Designing a minibinder for a Haloarcula cupin

A histidine, set among other histidines and aromatic side chains, is the landmark of this site on the cupin type-2 domain-containing protein of Haloarcula argentinensis. Our binder is a 68-residue miniprotein. All structures and binding effects here come from computation, not measurement.

Target sequence: MSDPLIRRTEDIEYDPVDAADGLEKGVLIGEENGGGNLAIRRFTFAPGGNVPKHTNEIEHEQYVLAGQYTVGIEGDEYDVEAGDSLHIPAGAVHWYRNDGDEPGAFLCAVPTGDDEITLQG

Starting binder: DVDYYGMTVDELMDFIRHNINVFAEVETDGDGDNYLVIYDDDEDTYYFIQLTDDEAEEMIAFLKQLNV

This is the structural model for those sequences.
């Protein structure tokens, strides 16, 4: 049984995602702590920001914390806002754009390690 | 028209970062030669830009940052 862990907001380091524009990533739980099966990341997404088209081998489960922005998934566009939940399938081509004047923020939960859950879905 | 072949690897990275209308990935052919493959939505065209081994490694690391 892993140890309980509380991480304080001020202890989370946010770093730019250099391959995107206006996106910063904070790893909350998972990569070097927690139970070893899941990671939860928090992203901030500046006004005018872009995340280019890409694919990932794993699925992403997201919850929008603040703002509103556009997500492209496999050729369709979805406007999302605070309180919305998203499922981005493993292997799906996706992108993000914040055309608004307000910052966005979202949580993103992903499987970690060799025990990825994408094959059981 | 964008001149992808006239760009350095750093310029290609900067272009990818700021343009959601392109899809980019690194491919290696059967001879072991590395290419940056760009699909440009606006032109409906594929570009194949040969990379050295070091450039391919750098581009792969850049694109892998997009875990989001």
């Amino acid at each position: 049984m892993s140890d309980p862990l509380i991480r304080r907001t001020e202890d989370i380091e946010y770093d730019p995602v250099d391959a995107a524009d206006g996106l910063e990533k904070g790893v909350l739980i998972g990569e070097e702590n927690g139970g070893g099966n899941l990671a939860i990341r928090r992203f901030t997404f500046a006004p005018g920001g872009n995340v280019p088209k890409h694919t990932n081998e794993i699925e992403h489960e997201q919850y929008v914390l603040a703002g509103q922005y556009t997500v492209g998934i496999e050729g369709d566009e979805y406007d999302v806002e605070a309180g919305d939940s998203l499922h981005i399938p493993a292997g799906a081509v996706h992108w993000y754009r914040n055309d608004g004047d307000e910052p966005g923020a979202f949580l993103c939960a992903v499987p970690t390690g060799d025990d990825e859950i994408t094959l059981q879905g | 028209d964008v001149d992808y072949y006239g760009m350095t690897v750093d310029e290609l990275m900067d272009f990818i970062r700021h343009n959601i209308n392109v899809f980019a990935e690194v491919e290696t052919d059967g001879d072991g030669d590395n290419y940056l493959v760009i699909y440009d939505d606006d032109e409906d065209t594929y570009y194949f830009i040969q990379l050295t081994d070091d450039e391919a490694e750098e581009m792969i690391a850049f694109l892998k940052q997009l875990n989001v």

That histidine is target H54, and binder residues F23, L66 and V68 all meet it. Each design is made from, and compared with, the best so far, which we call the incumbent.

1. In your opinion, do F62→M and V68→I push affinity up or down? Down, and a long way, in the prediction. In the incumbent, F62 in the second helix rests on target A19, while the terminal V68 nestles among target L23, F43, Y96 and F106. The new design cannot be placed reliably, so we have no new contacts to inspect and cannot divide the blame.

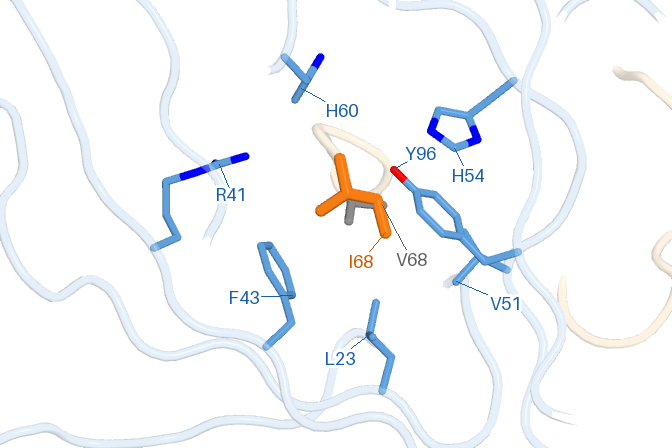
V68→I near target L23, F43, H54 and Y96, with the old side chain gray, the new one orange and target residues blue. In every panel, a dashed line is a polar contact in that particular model; a bond that most other predictions lack is treated as absent in the text.

2. Would you estimate that F23→L with F62→Y improves, impairs or maintains binding? It is predicted to maintain it, and the incumbent stays. On the binder's first strand, leucine keeps F23's contacts with target K53 and H54 but loses T55. Y62 adds packing and a backbone hydrogen bond at target D18, while binder R17 moves its salt bridge from target D18 to D21. Gains and losses may cancel.

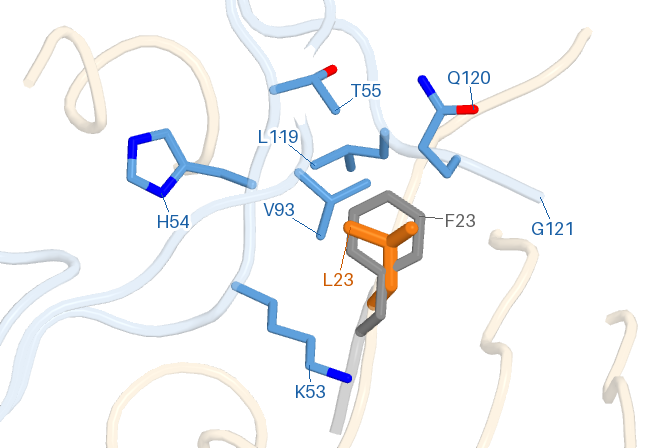
F23→L beside target K53, H54, T55 and V93.

3. How would you characterise the effect of F23→I with F62→L? Unfavourable: modelled binding suffers. I23 trades target T55 for V93, and L62 still touches target A19. Binder H18 gains a hydrogen bond to target D21, but binder R17 loses its salt bridge. Removing both rings may cost useful flat packing surface, though neither mutation is isolated.

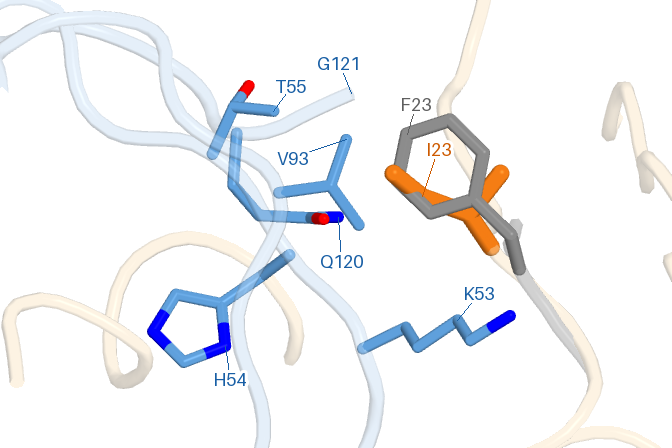
F23→I beside target K53, H54, T55 and V93.

4. Is the design with F23→H and V68→T an improvement or a regression? A regression in predicted binding. H23 retains only target K53. T68 hydrogen-bonds to target H54 but lets go of L23, and binder L66 loses its backbone bond to H54. Both mutations add polarity where nonpolar packing may matter more.

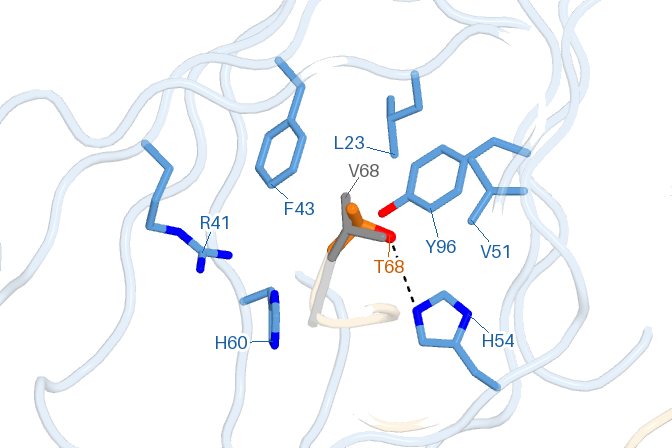
V68→T among target L23, F43, H54 and Y96.

5. Does Q65→E strengthen binding? No, computed binding stays about the same, and we keep Q65. This second-helix residue already hydrogen-bonds to the backbone of target D18. Glutamate adds a bond to the backbone of target A19 but brings a negative charge close to D18's own, plausibly offsetting the gain.

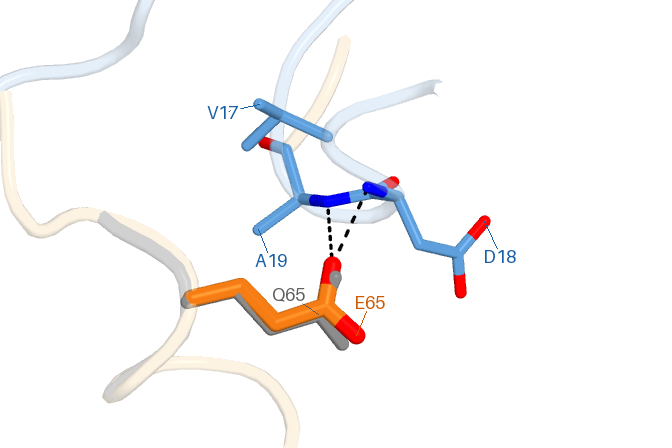
Q65→E next to target V17, D18 and A19.

6. Which way do you think R17→E and L66→V move affinity? Sharply down, by prediction. The incumbent's R17, in the first helix, forms a salt bridge with target D18, and its loop residue L66 lies against target A19, P52 and H54. No dependable arrangement emerges for the new design. Charge repulsion and lost reach are both reasonable suspects.

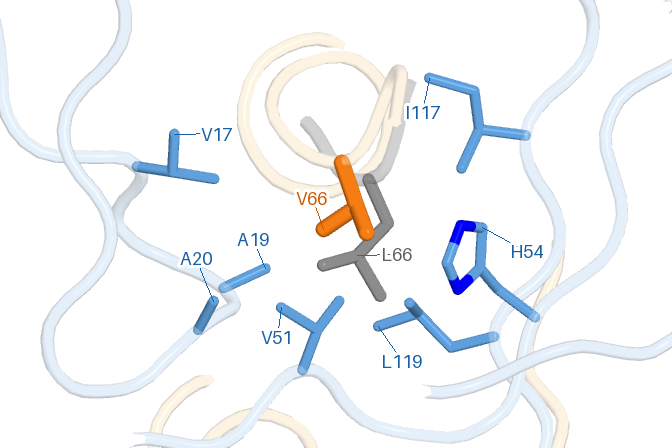
L66→V near target A19, A20, V51 and H54.

7. What is your estimate for I16→L: binding improved, impaired or maintained? Maintained, according to the model, so I16 stays. This first-helix residue leans on target P52, which leucine only grazes, while binder Q65 gains a bond to the backbone of target A19. The position seems to tolerate a small change of shape.

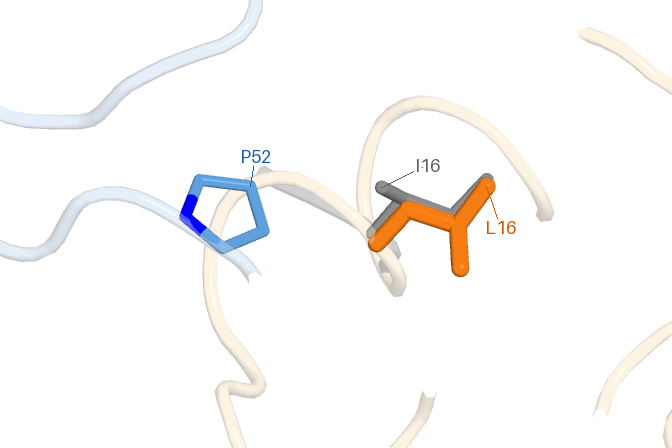
I16→L beside target P52.

8. How would you describe the effect of R17→E with V68→I? Very unfavourable: predicted binding suffers badly, and the binder's placement becomes uncertain. Glutamate would face target D18 and D21 in place of a complementary arginine, and isoleucine might crowd valine's pocket. Either or both could be responsible.

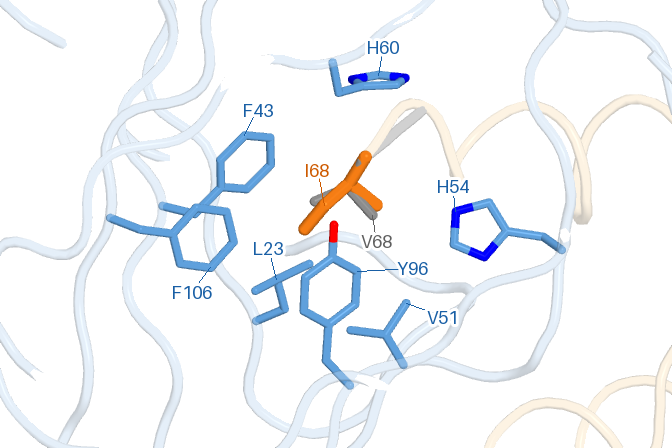
V68→I among target L23, F43, Y96 and F106.

9. Is R17→Y alone an advance on the incumbent or a regression? A large regression in computed binding. Arginine lies along target D18 through D21, supplying a salt bridge and a hydrogen bond to the backbone. With tyrosine, no trustworthy complex is predicted. We can infer that this acidic loop prefers a flexible, positive partner.

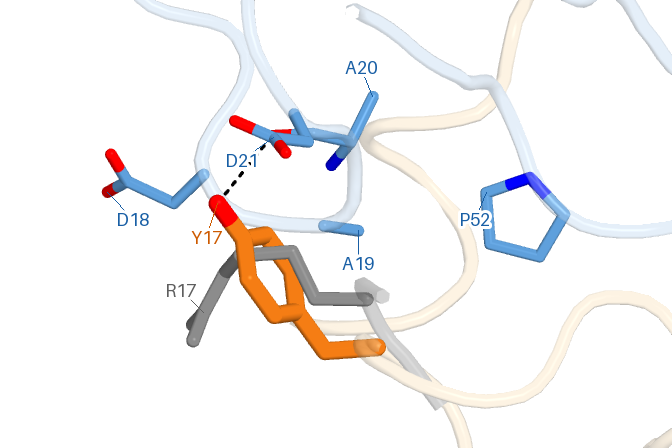
R17→Y by target D18, A19, A20 and D21.

10. Do H18→K and N19→Q strengthen binding? Yes, predicted binding strengthens, and this design becomes the incumbent. At the end of the first helix, H18 rested on target D21, whereas lysine only brushes target D21, N50 and R97. In the following loop, N19 had no lasting contact, but Q19 bonds through its backbone to target N50. That bond or the added positive charge may help, but the credit belongs to the pair.

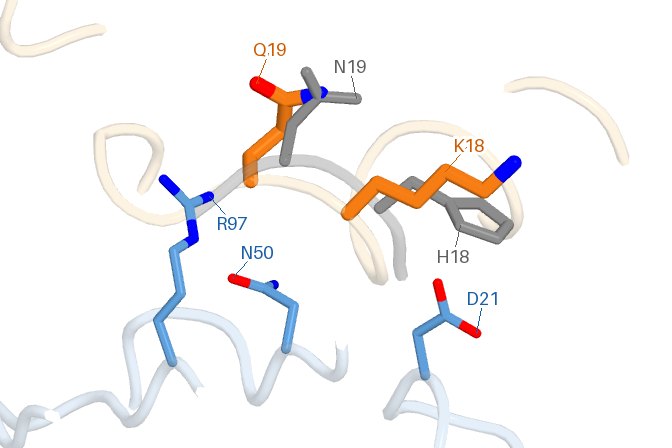
H18→K and N19→Q near target D21, N50 and R97.

11. Would you say V22→Y with F62→I sends affinity up or down? Far down, the calculation says. On the binder's strand, V22 scarcely reaches target K53, while F62 now packs against target D18 and A19. The new design has no reliable placement, so contacts cannot tell us whether the added bulk or the missing ring matters more.

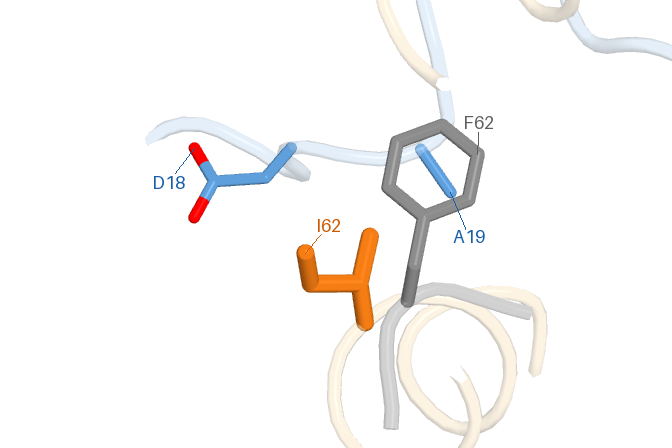
F62→I beside target D18 and A19.

12. Do you expect L66→S to improve, impair or maintain binding? It is predicted to impair it severely. Leucine packs against target A19, P52 and H54 while its backbone bonds to H54 and N56. Serine yields no convincing complex. It could in principle make the same backbone bonds, which suggests that leucine's nonpolar bulk holds this loop in place.

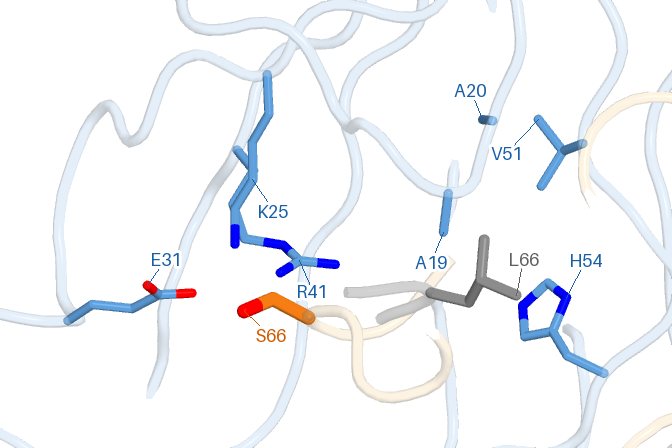
L66→S, overlaid on the earlier design's pose, near target A19, A20, V51 and H54.

13. How would you characterise F23→L combined with F62→I? Strongly unfavourable for modelled binding. L23 holds only target K53, losing H54 and T55, while I62 still touches target D18 and A19. The binder's tail even gains bonds to target H60, so contacts only partly explain so large a drop. Design 2 tolerated L23 alongside an aromatic residue 62, hinting that this ring matters, although the background differed.

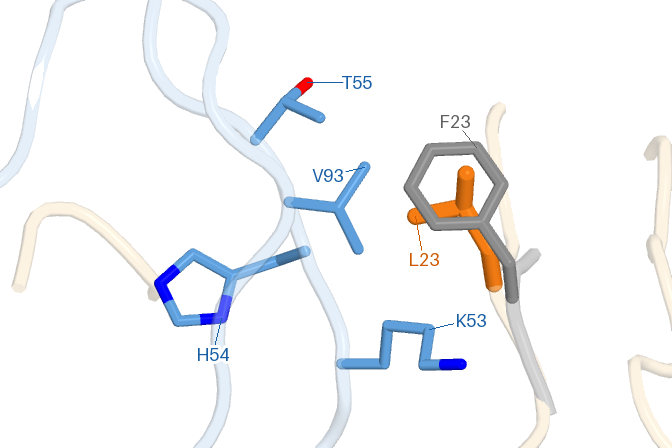
F23→L against target K53, H54, T55 and V93.

14. Is F62→W an improvement or a regression? An improvement in predicted binding, and it joins K18 and Q19 in the incumbent. Tryptophan preserves the packing on target D18 and A19 and adds a hydrogen bond to D18's backbone, though binder R17 slips off A19. A ring bearing a donor seems to suit this loop. Tyrosine made such a bond too, with any benefit perhaps masked by F23→L.

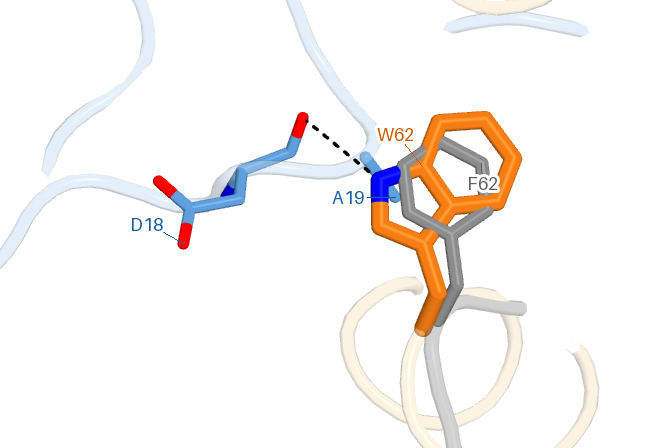
F62→W beside target D18 and A19.

15. Does N67→Y make binding stronger? No, it is expected to stay about level, and N67 remains. In the binder's tail, tyrosine keeps the backbone bond to target R41 and adds packing on target R41, I58 and V110. However, asparagine's hydrogen bond to target K25 disappears, as do backbone bonds from binder K18 to target R97 and binder L66 to target H54. It looks like an even trade.

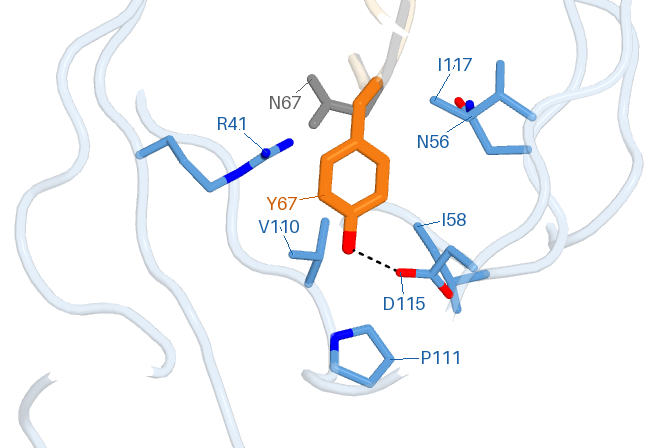
N67→Y near target R41, I58 and V110.

16. In your view, does V68→T alone raise or lower affinity? It lowers predicted affinity. Threonine is close to valine in size, but has a hydroxyl in place of a methyl. It hydrogen-bonds to target H54 and keeps F43 and Y96, yet loses L23 and F106. Binder L66 again gives up its backbone bond to H54. The new polar contacts apparently fail to repay these losses.

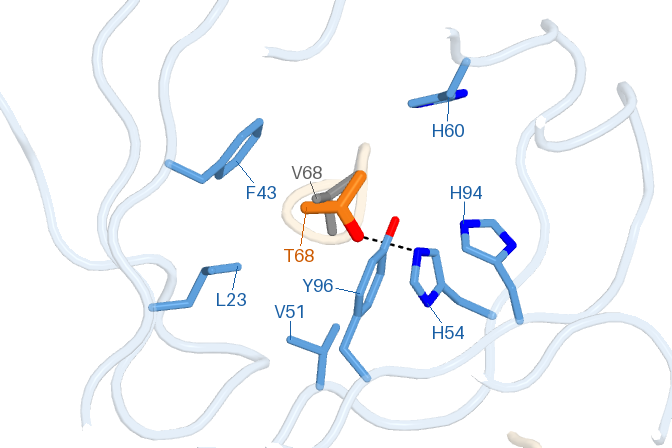
V68→T among target L23, F43, H54, H94 and Y96.

17. Would you estimate that V68→L improves, impairs or maintains binding? It greatly impairs computed binding. Leucine touches target V17, L23 and F43, but abandons Y96, F106 and the backbone bonds to H54 and H94. Its backbone bonds instead to target R41, which binder N67 releases. The extra carbon probably prevents the tail from seating as before.

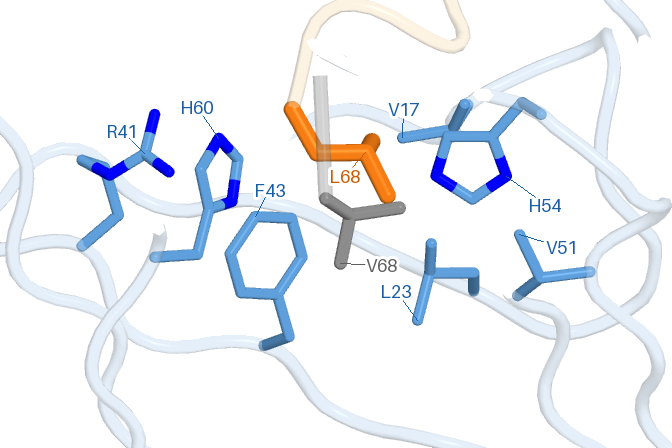
V68→L among target V17, L23, R41, F43 and H54.

The best design overall is design 14, carrying H18→K, N19→Q and F62→W. It is predicted to bind far better than the starting binder, with a confidently modelled interface.

Final binder: DVDYYGMTVDELMDFIRKQINVFAEVETDGDGDNYLVIYDDDEDTYYFIQLTDDEAEEMIAWLKQLNV

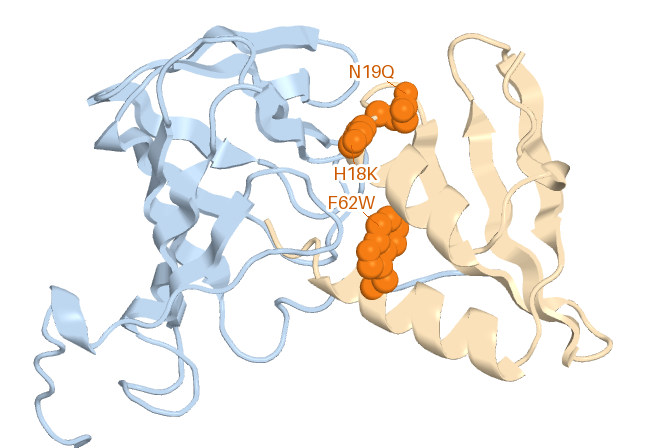
The final complex, with the target pale blue, the binder pale orange and the side chains of H18→K, N19→Q and F62→W as orange spheres.

So what does this target want? The predictions favour a binder tail with two nonpolar anchors: L66 against target A19, P52 and H54, and a compact V68 among target L23, F43, Y96 and F106, both also bonding through their backbones. Along the target's acidic D18 to D21 loop, they favour a positive R17 and an aromatic residue 62, best of all tryptophan with its hydrogen-bond donor. Binder K18 and Q19 are favoured as a pair near target R97 and N50, and F23 covers target K53 to T55 most fully, though it was never changed alone.

Binder positions 16, 65 and 67 accept the substitutions tried, without predicted gain. The predictions argue against a larger or polar residue at 68, a small polar one at 66, and giving up arginine at 17. Less certainly, since those mutations came in pairs, they also argue against removing the rings at 23 and 62.